Edits to an antibody Fv against a bacterial four helix bundle protein

The target, a bacterial four helix bundle protein: MAQKPTPKIKSFKDLQIWRKSVKVVEDIYVATRTFPKEELYGLTSQMRRSAVSVPSNISEGFARFHNKEYRQFLYMSLGSCAELSTQIIIASRLKYINNAKADILLYNIDEVSKMTMGLIKKLNTND

The starting Fv, numbered sequentially along each chain: VH: EVQLQQSGGELAKPGASVKMSCKSSGYTKSTALIHWAKQAAGAGLEWIGYINMDDGDTAYNAAFKGKATLAADKSSSTAYMAAAALTSEDSAVYYCARFVRNERSYWGQGTTLTVSS VL: DVLMTQAPLTLPVSLGDQASISCRSSQAFDADDGFNTLEWYLQKPGQSPALLIYKVSDRASGVPDRFSGSGSGTDFTLKISRVEAEDLGVYYCFQAYDDTFTFGGGTKLEIK

Predicted complex (target, then binder):
Amino acid sequence: MAQKPTPKIKSFKDLQIWRKSVKVVEDIYVATRTFPKEELYGLTSQMRRSAVSVPSNISEGFARFHNKEYRQFLYMSLGSCAELSTQIIIASRLKYINNAKADILLYNIDEVSKMTMGLIKKLNTND
Amino acid sequence: EVQLQQSGGELAKPGASVKMSCKSSGYTKSTALIHWAKQAAGAGLEWIGYINMDDGDTAYNAAFKGKATLAADKSSSTAYMAAAALTSEDSAVYYCARFVRNERSYWGQGTTLTVSS
Amino acid sequence: DVLMTQAPLTLPVSLGDQASISCRSSQAFDADDGFNTLEWYLQKPGQSPALLIYKVSDRASGVPDRFSGSGSGTDFTLKISRVEAEDLGVYYCFQAYDDTFTFGGGTKLEIK
């Protein structure tokens, strides 16, 4: 006998933008481990916070009932992507990360940004 | 779409210098780096180095440090590779490339350098 | 310095055969590290290299599914399930980490 269970949350963990942004967070933590100790509460902390904000805003938007709120959180996630991209460029120019690592991080963030913008556009169409 | 157009083949005498170019065009930016590689006749590919087209910063394979010099002209989107004190061992096809996060790569057509005795 | 050793140097095959090319790195790397990359390139006669596989096992756009990559640690393999004439050429493995970029010595796939 099939019964209708209590509503199961379709998880934000199934979203590709969430999964890819969590990978970016992991890569940022790896990259910032080698930053100078004086940056621990400076650029290191700032970059980690910006990185974590990307998937955090995605997941919070997903939990919202209305698409208007969902889009607002997705735009906040895009803002965090831009902030993080800037911080990566700064870290590269300060020689805290090399050009090859910065290139990988910037590409991955850009991919998340483009996919997130694609979702925003889909939500606009369905409004 | 990214396209890399390299300068024409070169014939040089031992001891001379050469400068070859790589012009990047098309859809521009997910990476600022242009890489260079050497392929001698009958041999494999060997990475030379890269240049960051935005700020001119470089990295080199130790084997090519002192042999190859990379430069960039951002206004024309052109990268250059120069080599001096040429010998017959420098005879090769030289490629430039853009690696787009290792999901795509764009390669120039190659510049053939022949150093004749 | 990272050395990439390919085997075999020449691989003669008949059309329709399976082919297997190995690549060994002198330095173990964590394939889960987002800054380590291992790729396979094909250079057909008279052409520039073209990307086949990235991230050890992911096919580049437009690459047929008869190509598969695998491996971990220091040992990596490219397999071609049914060789076609267009697959002939020289295969290179490639590793990038930090500012170090290294090609393997190449494996020439040719008809018996």

All structures and changes in binding described here came from computer predictions, not measurements.

1. Light-chain D32E+F35V ranked far lower than the starting design, which was kept. In CDR-L1, D32 had made a backbone hydrogen bond with target K23, and F35 had packed against target D27, V30, A31, K101, I104 and L105. The variant could not be placed reliably on the target. Valine is probably too small to fill a patch that broad, although the edit at 32 may have contributed.

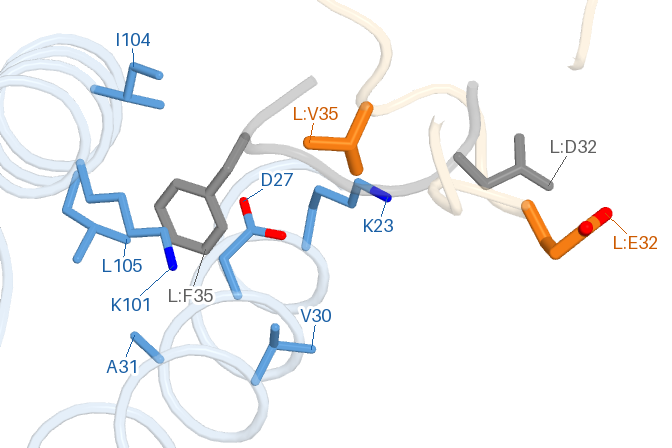
Light-chain D32E+F35V overlaid on the earlier pose near target K23, D27, V30 and I104, with old side chains gray, new ones orange and target residues blue. In every panel, a dashed line is a polar contact in that particular model; the description keeps to bonds found in a majority of the models.

2. Heavy-chain R101T with light-chain A96F ranked higher and became the best design so far. The CDR-H3 arginine had lain against target I104 and Y107 and hydrogen-bonded to N108; threonine kept only I104. In CDR-L3, phenylalanine reached target A100 and I104, where alanine had made no lasting contact. Covering this nonpolar surface plausibly helped, but the pose also shifted, so neither edit could take the credit alone.

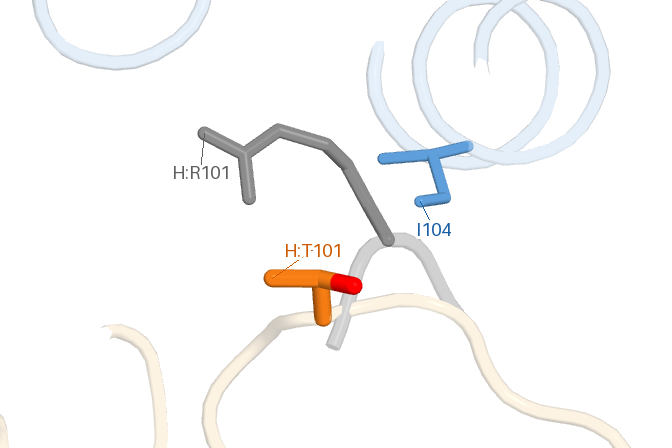
Heavy-chain R101T beside target I104, with the old binder overlaid on the new pose.

3. Heavy-chain Y50I+E103Q with light-chain Y54D ranked far lower than the best design so far and was dropped. Heavy-chain Y50, in CDR-H2, had hydrogen-bonded to target N99, and heavy-chain E103 had formed a salt bridge with target K20 while sitting near the like-charged E111. Light-chain Y54, in the framework, had only grazed target K23. No dependable pose emerged. Losing the ring at 50 or the charge at 103 could have been responsible.

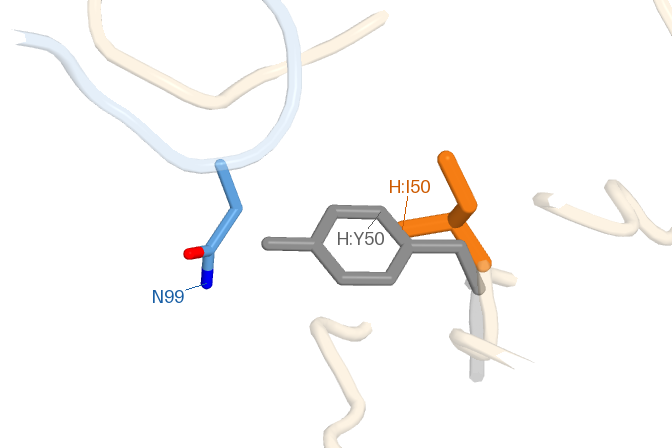
Heavy-chain Y50I overlaid on the earlier pose beside target N99.

4. Heavy-chain Y27R+F99Y ranked about level with the best design so far, which stayed in place. Arginine gave up the CDR-H1 tyrosine's packing on target D110 and K114, while position 99 in CDR-H3 remained marginal with either ring. The pose moved, and among other exchanges heavy-chain D57 gained a salt bridge to target K95 as heavy-chain V2 left Y107. Gains and losses may have cancelled.

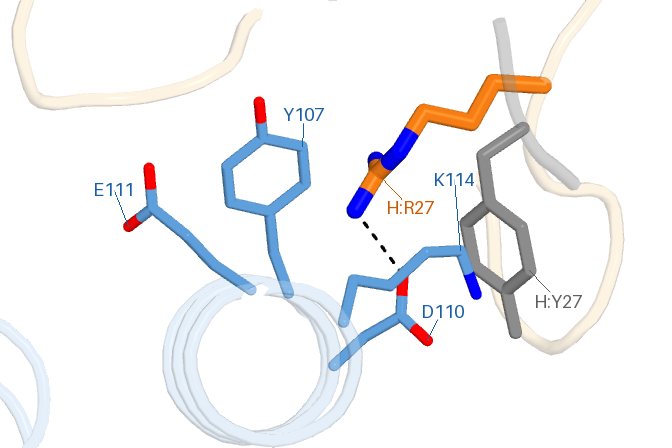
Heavy-chain Y27R with target Y107, D110, E111 and K114.

5. Heavy-chain R98Y+V100L+E103F, all in CDR-H3, ranked lower and was not kept. R98 had formed a salt bridge with target D103, but tyrosine found no steady partner. Phenylalanine at 103 gave up the bridge to target K20 and merely brushed Y107. Leucine at 100 still packed on target Y107, without valine's backbone hydrogen bond to N108. Trading charge pairs for rings that packed so little was a likely cost.

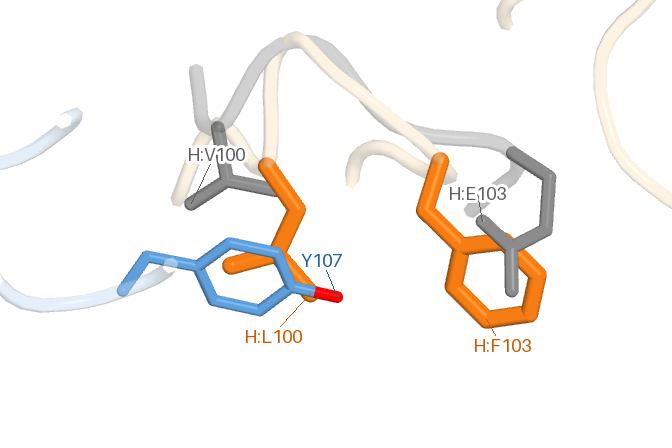
Heavy-chain V100L+E103F near target Y107, with the old binder overlaid on the new pose.

6. Light-chain D32N+F35K+D99Y ranked far lower, leaving the best design so far unchanged. D32 had hardly touched target T34, but F35 had covered target D27, V30, K101 and I104. D99, in CDR-L3, had rested on target N98 and hydrogen-bonded to the backbone of A100. The model found no convincing pose. Lysine would bring charge to a partly nonpolar patch, and tyrosine would replace a compact hydrogen-bond acceptor with a bulky ring.

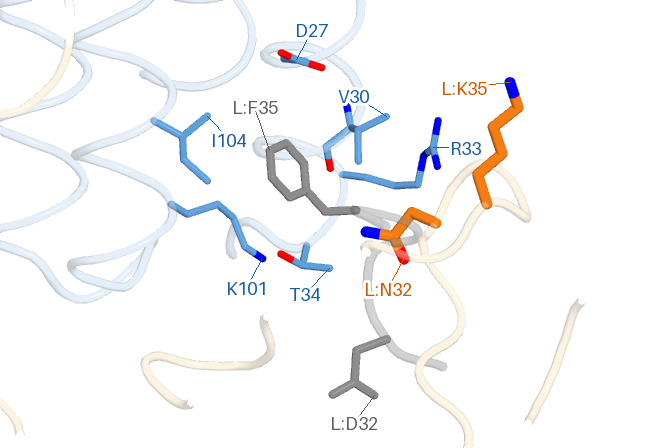
Light-chain D32N+F35K overlaid on the earlier pose near target D27, V30, T34, K101 and I104.

7. Heavy-chain A32G with light-chain D99L also ranked far lower and was discarded. The CDR-H1 alanine had made only a glancing contact with target D103, so suspicion fell on light-chain D99. Aspartate suits the exposed backbone NH groups at the start of a helix, where target A100 sits, and a leucine side chain cannot accept hydrogen bonds. The variant's pose was uncertain, though, and glycine might also have loosened its loop.

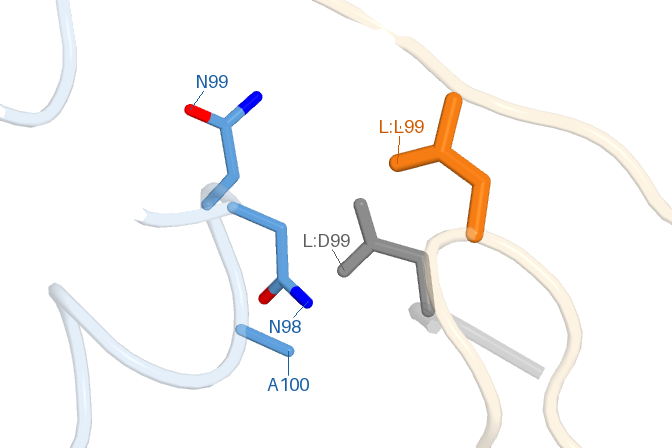
Light-chain D99L beside target N98, N99 and A100.

8. Heavy-chain Y50I with light-chain F96L+D98E ranked far lower and was set aside, with no trustworthy pose. The edits replaced the heavy-chain tyrosine bonded to target N99, shrank the light-chain side chain covering target A100 and I104, and lengthened an aspartate at the fringe of target N98. Y50I was shared with design 3, hinting that a branched aliphatic side chain fitted poorly there.

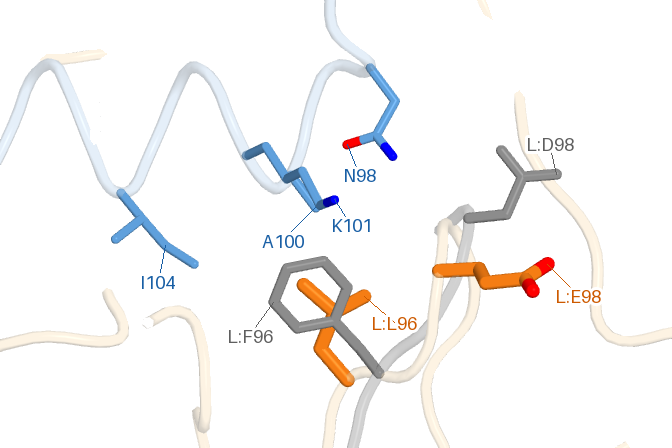
Light-chain F96L+D98E with target N98, A100, K101 and I104.

9. Heavy-chain Y50P with light-chain F101P ranked far lower, so the best design so far stood. The tyrosine had bonded to target N99, and the CDR-L3 phenylalanine had packed on neighbouring A100. The variant had no well-defined placement. Proline lacks the reach of either ring and constrains the backbone, so both lost contact and distorted loops were plausible.

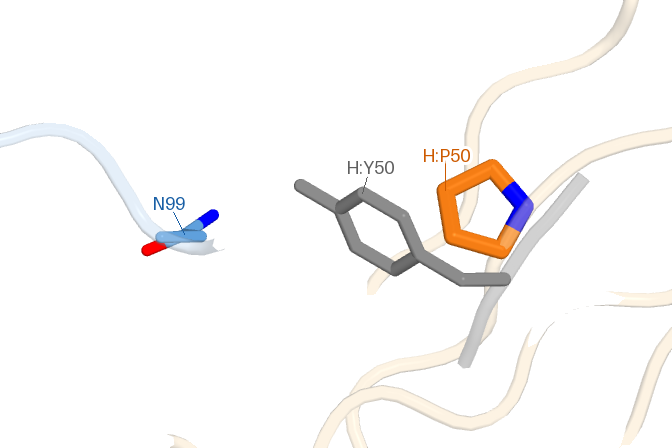
Heavy-chain Y50P overlaid on the earlier pose next to target N99.

10. Light-chain D33G+G34I ranked lower and was not carried forward. Glycine at 33 removed a CDR-L1 salt bridge with target K101, while isoleucine at 34 packed on target D27, where the old glycine had only skimmed V30. CDR-H3 also lost hydrogen bonds to target N108 and E111. The new packing, even with a salt bridge gained between heavy-chain D54 and target R93, apparently did not compensate.

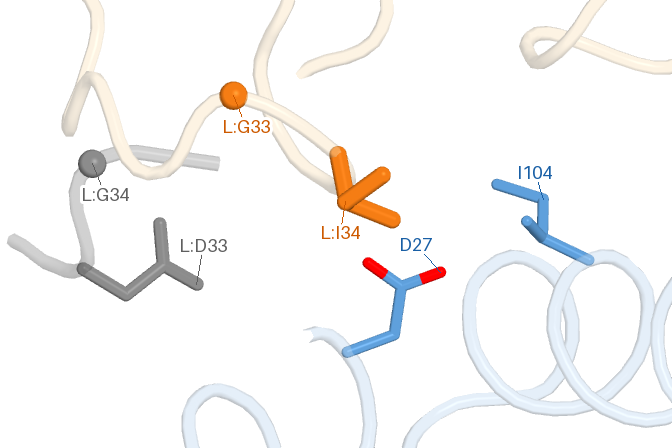
Light-chain D33G+G34I near target D27 and I104, with the old binder overlaid on the new pose.

11. Heavy-chain K29D with light-chain F35S ranked far lower and was dropped. The CDR-H1 lysine had barely reached target D110, though reversing its charge could have introduced repulsion. Small, polar serine could hardly replace the phenylalanine across target D27, V30, K101 and I104. As with valine and lysine at light-chain 35, no reliable pose remained, which pointed to the missing ring.

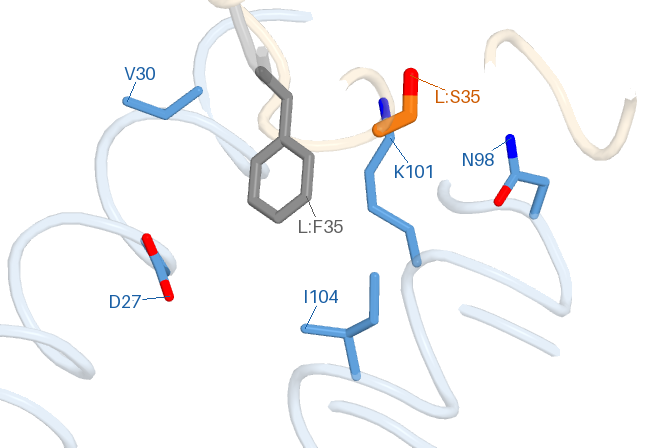
Light-chain F35S overlaid on the earlier pose among target D27, V30, N98, K101 and I104.

12. Heavy-chain V100L with light-chain G34P ranked higher, making it the best design so far. Leucine lost valine's backbone bond to target N108 but extended the packing from Y107 to D103 and I104. Proline settled against target D27 and V30, and may have stiffened CDR-L1. Heavy-chain D54 and D57 gained salt bridges to target R93 and K95, while heavy-chain E103 lost its bridge to K20. V100L had also been in the lower-ranked design 5, so its effect may have depended on the accompanying edits.

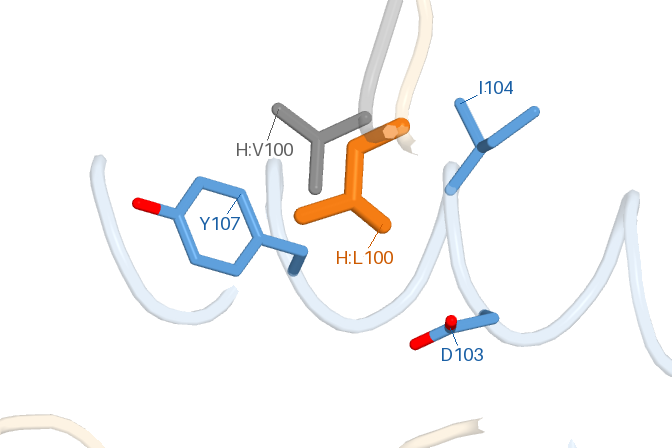
Heavy-chain V100L against target D103, I104 and Y107.

13. Heavy-chain A32P+R104V with light-chain F96Y ranked lower than that new best and was not kept. Proline, like alanine, scarcely met target D103. Valine at 104 in CDR-H3 removed a positive charge near target K20, but also a salt bridge to E111 and most of the contact with Y107. Tyrosine at light-chain 96 held target A100 but lost I104. Its hydroxyl may have suited that nonpolar spot poorly, or proline may have strained CDR-H1.

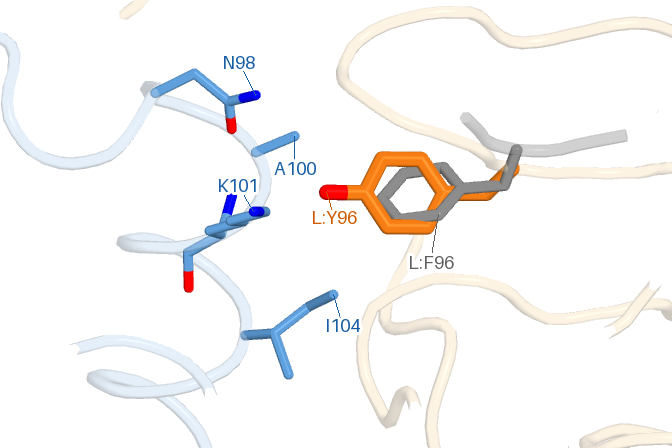
Light-chain F96Y with target N98, A100, K101 and I104.

14. Heavy-chain Y50F+R104V with light-chain F96L ranked higher and took over as the best design so far. Phenylalanine at 50 still packed on target N99 without the hydrogen bond, suggesting that the ring mattered more than the hydroxyl. Valine at 104 made no steady contact, and leucine at 96 kept only target A100. These losses did not explain the gain, but heavy-chain T101 added packing and a backbone hydrogen bond with target Y107, and heavy-chain N102 bonded to N108, so CDR-H3 may have seated better. R104V and F96L, both seen in lower-ranked designs, were evidently tolerable here.

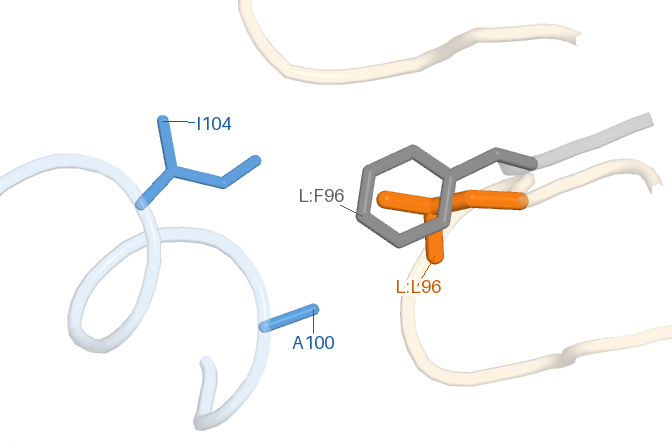
Light-chain F96L beside target A100 and I104.

15. Heavy-chain L100I with light-chain D99L ranked far lower and was discarded. Heavy-chain L100 had packed on target I104, and light-chain D99 had lain against target N98 and N99 while bonding to the backbone of N99 and A100. The variant could not be positioned with confidence. Isoleucine's different branching may have mattered, but the recurrence of this outcome whenever D99 was replaced made the lost aspartate the likelier cause.

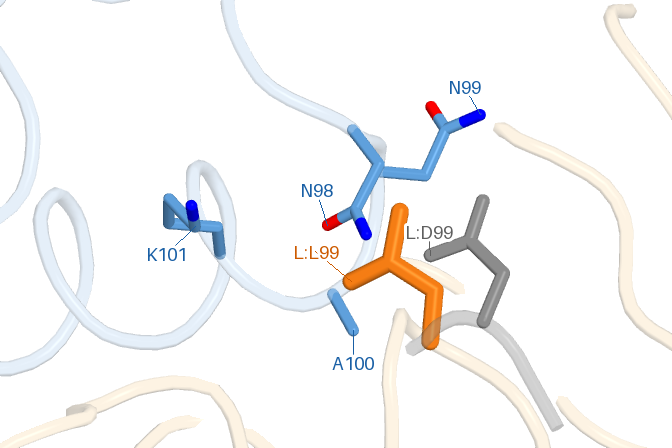
Light-chain D99L overlaid on the earlier pose near target N98, N99, A100 and K101.

Design 14 was the best overall, ranking far higher than the start with a confidently predicted interface. It carried heavy-chain Y50F+V100L+R101T+R104V and light-chain G34P+A96L.

Its sequence: VH: EVQLQQSGGELAKPGASVKMSCKSSGYTKSTALIHWAKQAAGAGLEWIGFINMDDGDTAYNAAFKGKATLAADKSSSTAYMAAAALTSEDSAVYYCARFLTNEVSYWGQGTTLTVSS VL: DVLMTQAPLTLPVSLGDQASISCRSSQAFDADDPFNTLEWYLQKPGQSPALLIYKVSDRASGVPDRFSGSGSGTDFTLKISRVEAEDLGVYYCFQLYDDTFTFGGGTKLEIK

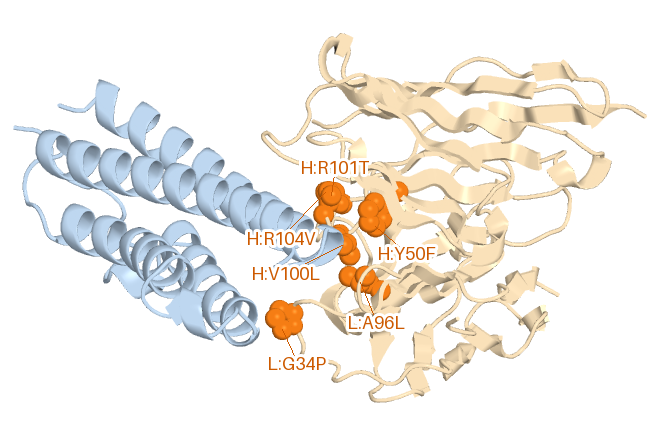
The whole final complex, with the target pale blue, the binder pale orange and side chains that differ from the start as orange spheres.

Since edits always came in groups, the preferences at single positions are inferences. The predictions favored an aromatic ring at light-chain 35, spanning the target's helical surface from D27, V30 and A31 to K101, I104 and L105, and an aspartate at light-chain 99 to meet the backbone of target N99 and A100. They also favored a ring at heavy-chain 50 against target N99, with the hydroxyl optional. Nonpolar packing filled out the site: light-chain L96 and F101 on target A100, light-chain P34 on D27 and V30, and heavy-chain L100 on I104, with heavy-chain T101 against Y107. Heavy-chain D54, D57 and R98 supplied opposite charges for target R93, K95 and D103.

The predictions disfavored designs with valine, lysine or serine at light-chain 35, leucine or tyrosine at light-chain 99, or isoleucine or proline at heavy-chain 50, and those that swapped CDR-H3 salt bridges for poorly packed rings.